Designing a nanobody against a bacterial tRNA-specific adenosine deaminase

The target was a bacterial tRNA-specific adenosine deaminase, an enzyme that converts adenosine to inosine in tRNA. The site lay mainly on two helical stretches, one near each end of the chain.

Target sequence: MSLDALTEPDRRWMKKALREAERAFEAGEVPVGAVVVQHDESGSDGDSKNGRSAGQSSDGRLVGRGQNRVEALDDPTAHAEMLALTAASETLGRRRLTDCTLYVTLEPCPMCAGALVQARLGRLVFGAFDEKAGAASTLYQIPQDERLNHRVEVTSGLEEERAAGLLQAFFQKQRA

Starting nanobody: EVQLVESGGGLVQAGGSLRLSCVASGIIISDDLLAWYRQPPGNERDWVATILKETIAYADSVKGRFTVSRDNAKNTLYLQMNSLEPEDTATYYCWDHTNDIWGQGTLVTVSS

Structure prediction before any mutation:
């Protein structure tokens, strides 16, 4: 996976995911943030309903966002990715997110990686690698697994230093 | 124009103290997630401390010796460094994580 595949819009969208991670940090949550962006027009998108792809939507359209809320909701599955995917499906009124990219500050765990496949996500971009639970590169490659009925394009390491630094600060604060 | 400018670095003997300042202009930093990083000569940049509102975290290597604070009236982030050791020699940077703005750095040299 190469950072050479990254674009300037990718960096701007990851910045928004990082802001969600900051809100999670402030709320005492593991600081993971995510956004889902709908892209028009790979040119073969005959099902696009956005009527208009011009203007500032040339970068894509923000359709969902989430931050880690495990403690706030008393829900061990309330990860940033899960909340962002749910929000995106609601915004778009559909279950399949084939024209969407998820930007998330930390490599998805097995649960979230499976959810990306279930949602038929087009592309995943993540920041920091997760040595303990990472399922999009580190321990498993669930979104890319050919045995599943959908494959997700994966780009890793975007804003890795910022994402990792926030996580490092959080875990140092929690234990010391 | 938005800038962060660090100052207060210099040469100090082991066991001494320095106070670094990071002054923001063109942006209000009182609600931002801010951090101090340092880059020892010939090495990668290391995290030192992070502050967001009342929440502060420190790297283990500086805990108990370094203190982060901010003065919102002066739009300034501080790093008080006590009991300095030669291993603290580095260029110190402040970083506004929220807006992804780095300062230019201030050099701290700790001599034995």
């Amino acid at each position: 996976m190469s950072l050479d595949a990254l674009t300037e819009p990718d960096r701007r969208w990851m910045k928004k995911a990082l802001r969600e991670a900051e809100r999670a940090f402030e709320a005492g949550e593991v600081p993971v943030g995510a956004v889902v962006v709908q892209h028009d027009e790979s040119g073969s998108d005959g099902d696009s309903k956005n009527g208009r792809s011009a203007g500032q939507s040339s970068d894509g359209r923000l359709v969902g966002r989430g931050q880690n809320r495990v403690e706030a909701l008393d829900d061990p599955t309330a990860h940033a990715e899960m909340l962002a995917l749910t929000a995106a499906s609601e915004t778009l009124g559909r279950r399949r997110l084939t024209d969407c990219t998820l930007y998330v500050t930390l490599e998805p765990c097995p649960m979230c990686a499976g959810a990306l496949v279930q949602a038929r996500l087009g592309r995943l971009v993540f920041g920091a690698f997760d040595e303990k639970a990472g399922a999009a590169s580190t321990l498993y490659q669930i979104p890319q697994d050919e045995r599943l009925n959908h494959r997700v394009e994966v780009t890793s390491g975007l804003e890795e230093e910022r994402a990792a630094g926030l996580l490092q600060a959080f875990f140092q604060k929690q234990r010391a | 124009e938005v800038q962060l400018v660090e100052s207060g670095g210099g040469l100090v003997q082991a066991g001494g103290s320095l106070r670094l300042s990071c002054v923001a202009s063109g942006i209000i930093i009182s609600d931002d997630l801010l951090a101090w990083y340092r880059q020892p000569p010939g090495n990668e940049r290391d995290w030192v401390a992070t502050i967001l509102k009342e929440t502060i975290a420190y790297a283990d290597s500086v805990k108990g010796r370094f203190t982060v604070s901010r003065d919102n009236a002066k739009n300034t982030l501080y790093l008080q460094m006590n009991s300095l050791e030669p291993e603290d020699t580095a260029t110190y940077y402040c970083w506004d994580h929220t807006n992804d703005i780095w300062g230019q750095g201030t050099l701290v040299t700790v001599s034995s």

Numbering runs sequentially along each chain, without an antibody scheme. All structures and binding outcomes were computed, and none was measured in the lab.

At the start, the binder's CDR1 residue L33 lay against target E22, F25 and L166. CDR2 covered target F25, E26, A169 and K173, while CDR3 met L18, R19, E22 and R162. Binder framework residue W47 rested on target Q168, A169 and Q172. Each step made replacements in the current lead, the best design so far, beginning with this one.

Step 1. The interaction made by the L33S and T98V variant was predicted to lose strength against the current lead. Binder L33 had supplied a nonpolar surface, and T98 in CDR3 had hydrogen-bonded to target R19 and E22. Serine shortened the first side chain and valine removed the second's hydroxyl. With no reliable pose, neither could be blamed alone.

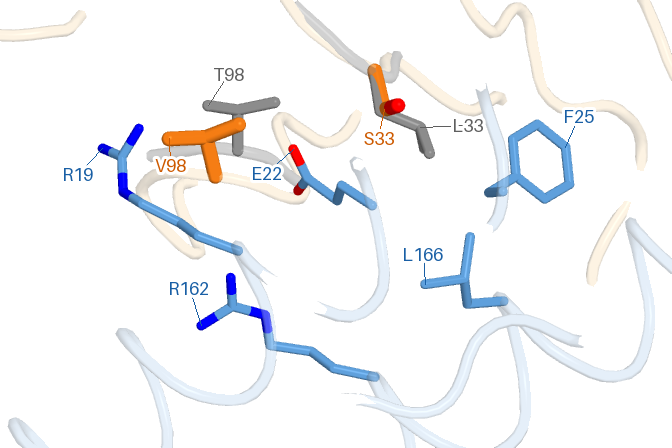
L33S and T98V overlaid on the earlier pose near target R19, E22, F25, R162 and L166, with old side chains gray, new ones orange and target residues blue. Only one of the repeated predictions is pictured each time, with dashes for its possible hydrogen bonds; the description keeps to bonds found in a majority of the models.

Step 2. With T55I, the binder was predicted to hold the target more tightly. This CDR2 position kept its contacts with target F25 and K173 and now reached E26, while binder D60 gained a hydrogen bond to target Q172. Isoleucine probably fitted the aromatic ring and neighbouring side-chain carbons better than threonine. This variant became the current lead.

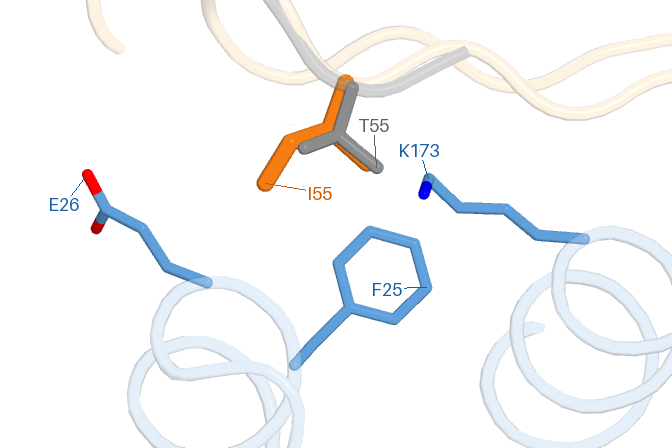
T55I beside target F25, E26 and K173.

Step 3. L33V with T98D was flagged in the prediction as probably far looser than the current lead. No dependable pose emerged. Valine shortened the side chain facing target E22 and F25, and aspartate put a negative charge where threonine had hydrogen-bonded to E22. Repulsion was plausible but untested on its own.

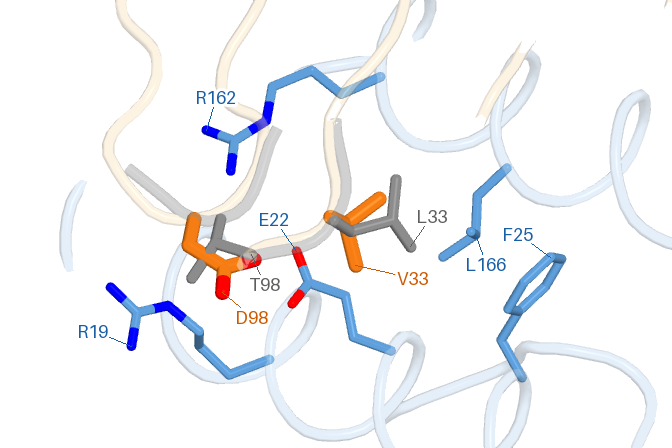
L33V and T98D overlaid on the earlier pose near target R19, E22, F25, R162 and L166.

Step 4. The bottom line on A59N with H97W was greatly improved predicted binding. In CDR3, tryptophan gave up histidine's hydrogen bond to target E22 but kept the contacts with L18, E22 and R162, reached L166, and added a hydrogen bond to the R162 backbone. N59 in CDR2 only grazed target Q168 and Q172, much as alanine had grazed Q172. Binder D60 lost its bond to Q172, and T98 lost its contacts with R19. The larger ring seemed the likelier cause of the gain, though it was never tested alone. Both replacements were carried forward.

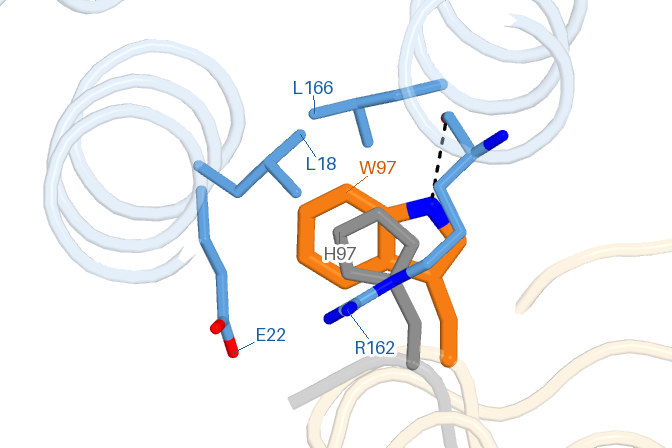
H97W among target L18, E22, R162 and L166.

Step 5. Given K53L and A57P, the model expected greatly diminished binding. In CDR2, K53 had formed a salt bridge with target E26, and A57 had sat against A169 and K173. Leucine removed the charge, and proline may have strained the backbone, but the pose was too uncertain to show what mattered.

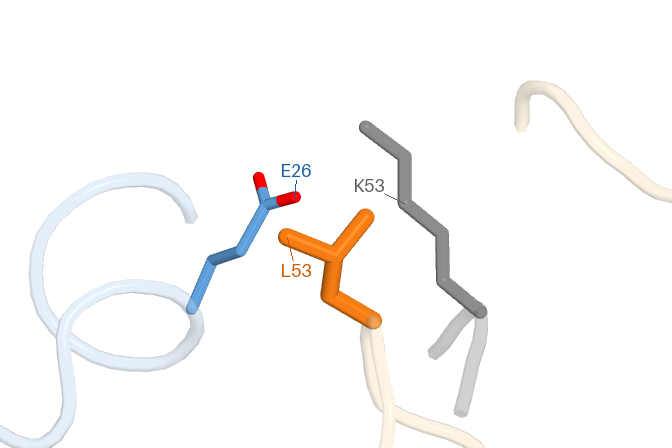
K53L overlaid on the earlier pose beside target E26.

Step 6. The computed verdict on L33F was strongly detrimental. Phenylalanine kept target F25 and reached L166 but left E22. Binder K53 and I55 also lost their close fit with target E26, and T98 lost a hydrogen bond to E22. The bulkier ring probably unsettled neighbouring contacts.

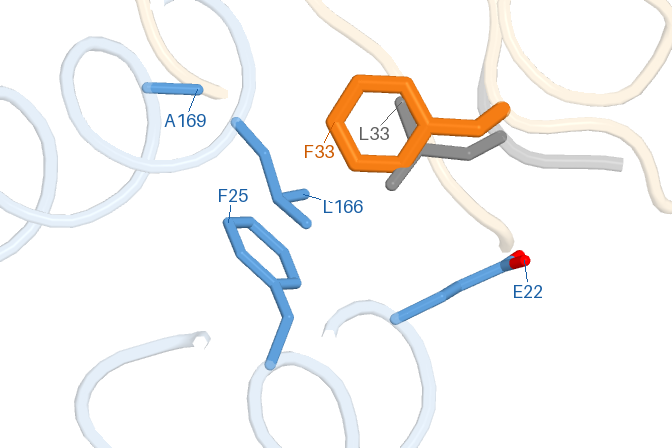
L33F near target E22, F25, L166 and A169.

Step 7. The interaction made by the I55F variant was predicted to lose much of the current lead's strength. The ring still met target E26 and K173 but no longer lay against F25. This suggested that shape mattered here as well as nonpolar character.

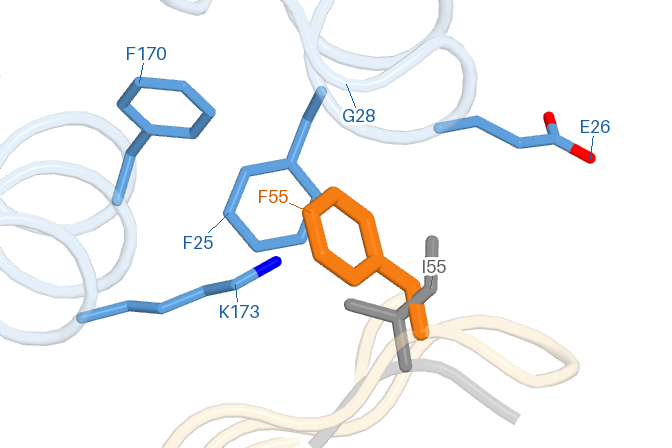
I55F near target F25, E26, G28, F170 and K173.

Step 8. With I55V, the binder appeared in the model to bind less tightly. Valine, one carbon smaller, kept target F25 and K173 but fell short of E26, as the original threonine had. Isoleucine's advantage probably lay in spanning all three.

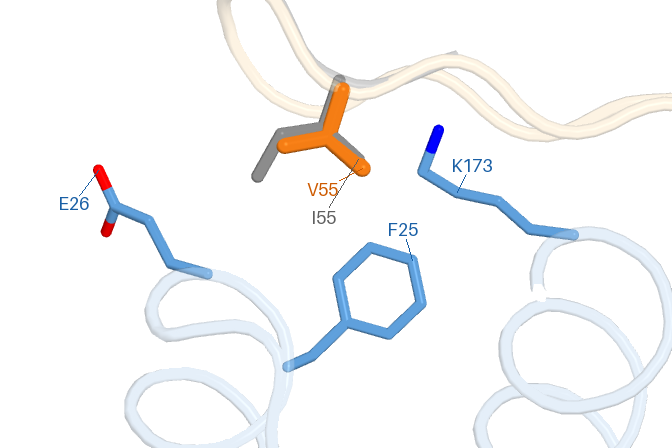
I55V beside target F25, E26 and K173.

Step 9. T50S with N59G was flagged as probably far looser in modelled binding than the current lead. Without threonine's methyl group, CDR2 position 50 only brushed target A169. Glycine made no lasting target contact, and binder L33 slipped off target E22. Lost packing or a more flexible backbone could each have contributed.

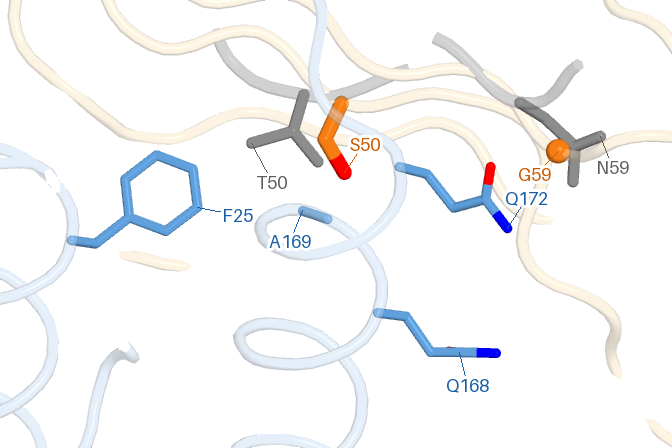
T50S and N59G near target F25, Q168, A169 and Q172.

Step 10. The bottom line on K53Y with W95H was much poorer predicted binding. Tyrosine could not supply lysine's salt bridge to target E26, and histidine offered a smaller ring where CDR3 residue W95 had leaned on target R162. The model found no convincing pose, and the two effects stayed unseparated.

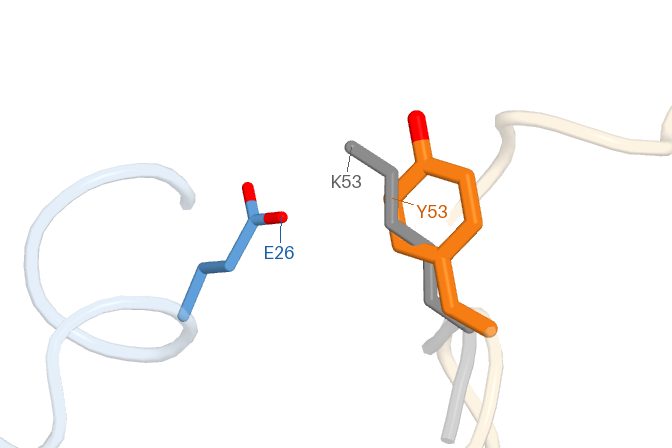
K53Y overlaid on the earlier pose beside target E26.

Step 11. Given L33Y and W97L, the model expected sharply diminished binding. The placement of the binder became uncertain. Tyrosine brought a ring to position 33, where phenylalanine had fared badly, and leucine lacked the broad surface and ring nitrogen that W97 had presented to the target around R162. Either might have sufficed.

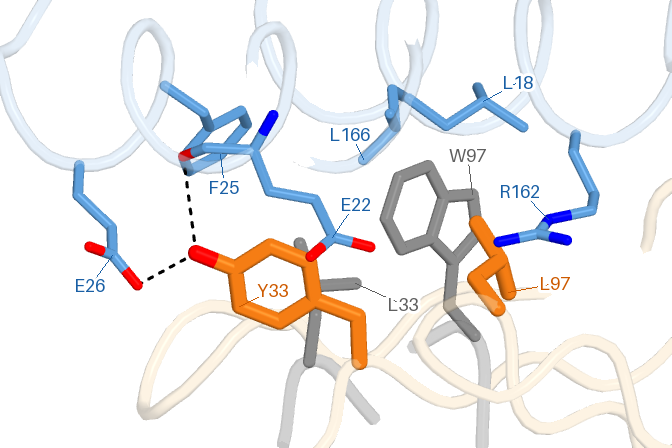
L33Y and W97L near target L18, E22, F25, E26, R162 and L166.

Step 12. The computed verdict on I55T with N59Y was strongly detrimental. The restored threonine touched only target K173, losing F25 and E26. Tyrosine merely skimmed Q172, and binder L33 lost target E22. Undoing step 2 probably contributed, although tyrosine's share was unknown.

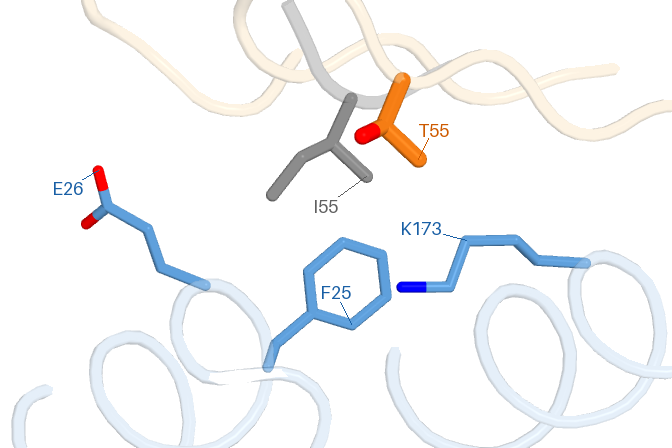
I55T beside target F25, E26 and K173.

Step 13. The interaction made by the D31H variant was predicted to keep about the strength of the current lead. Both side chains at this CDR1 position made only glancing contact with target E22, probably too little for the change of charge to matter. The replacement was not kept.

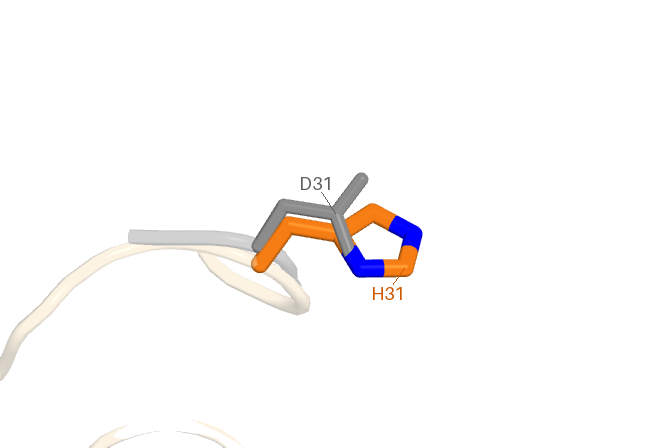
D31H, with no target residue near enough to be drawn.

Step 14. With L33R and I55N, the binder was expected to bind far less tightly. No trustworthy pose was obtained. Both replacements put polar groups where nonpolar side chains had flanked target F25. Any attraction between arginine and target E22 apparently did not compensate.

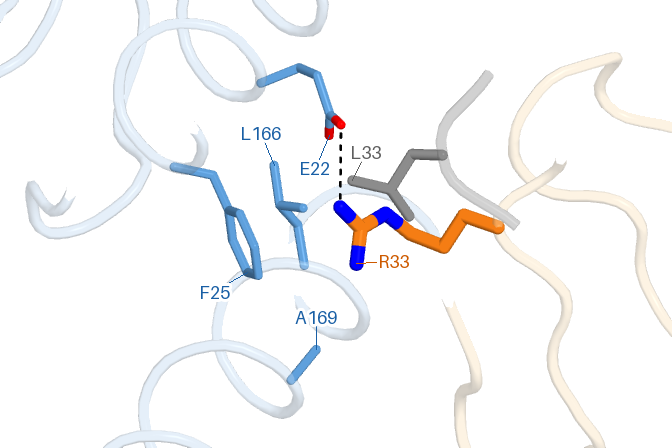
L33R near target E22, F25, L166 and A169.

Step 15. L33Q was flagged by the model as probably far looser than the current lead. Glutamine hydrogen-bonded to target E22 but gave up leucine's snug fit with E22 and F25. Binder L52 gained contact with E22, while T98 lost a hydrogen bond to it. One polar bond seemed to have been traded for another at the cost of packing.

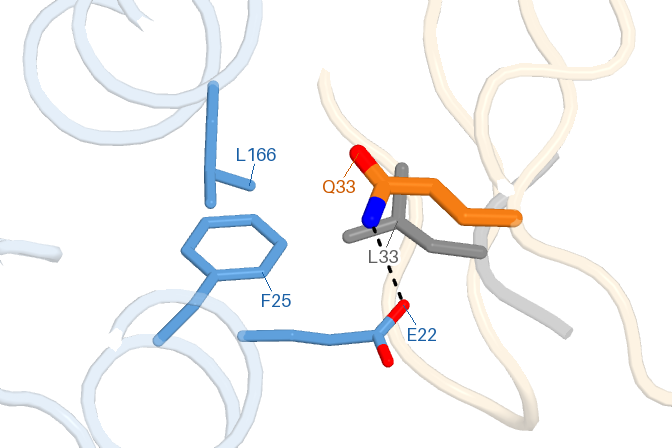
L33Q near target E22, F25 and L166.

Step 16. The bottom line on N99Q was essentially unaffected predicted binding. This CDR3 asparagine had only grazed target R19 and R162, and glutamine made no persistent contact, so there was probably little to lose. The current lead stayed.

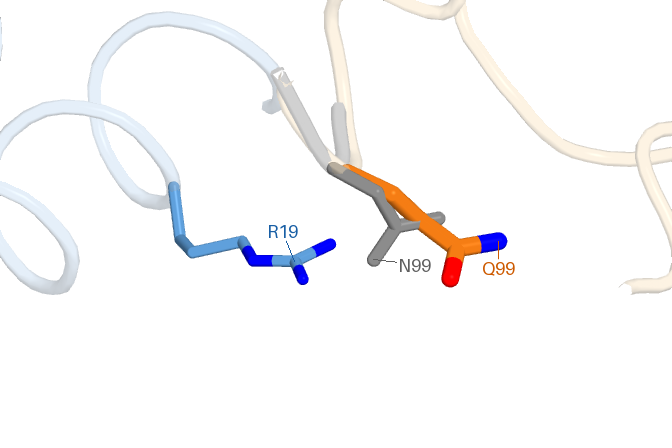
N99Q near target R19.

The best design was the one from step 4, carrying T55I, A59N and H97W. Its predicted binding was far better than the start's, and its interface was modelled with confidence, including a salt bridge from binder D60 to target R175.

Final nanobody: EVQLVESGGGLVQAGGSLRLSCVASGIIISDDLLAWYRQPPGNERDWVATILKEIIAYNDSVKGRFTVSRDNAKNTLYLQMNSLEPEDTATYYCWDWTNDIWGQGTLVTVSS

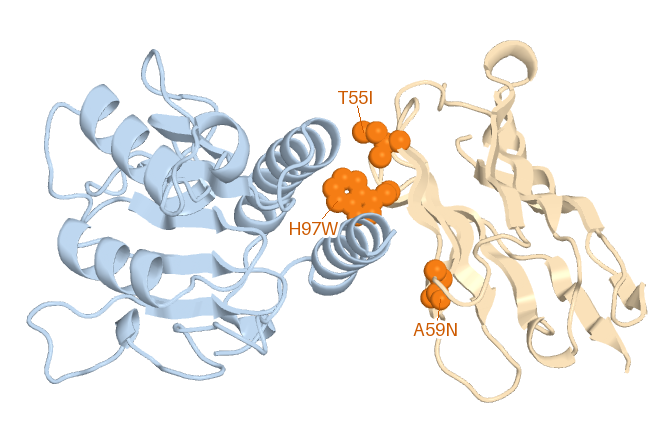
The whole final complex, with the target pale blue, the binder pale orange and the side chains that differ from the start as orange spheres.

For this target, the predictions favored closely fitted nonpolar side chains around F25: leucine at binder position 33, and isoleucine at 55 to span target F25, E26 and K173. They also favored tryptophan at 97, covering target L18, E22, R162 and L166, though it arrived together with N59.

Paired replacements gave weaker support for keeping binder K53 opposite target E26, T98 as a hydrogen-bond partner for E22, W95 against R162, and the small T50 and A57 against A169. Binder W47, L52 and D100 also contacted the target but were never varied. Positions 31 and 99 each tolerated the one replacement tried.

The clearest things to avoid, by these predictions, were phenylalanine or glutamine at binder position 33 and phenylalanine or valine at 55. At both positions, the favored side chain was aliphatic and sized to its space.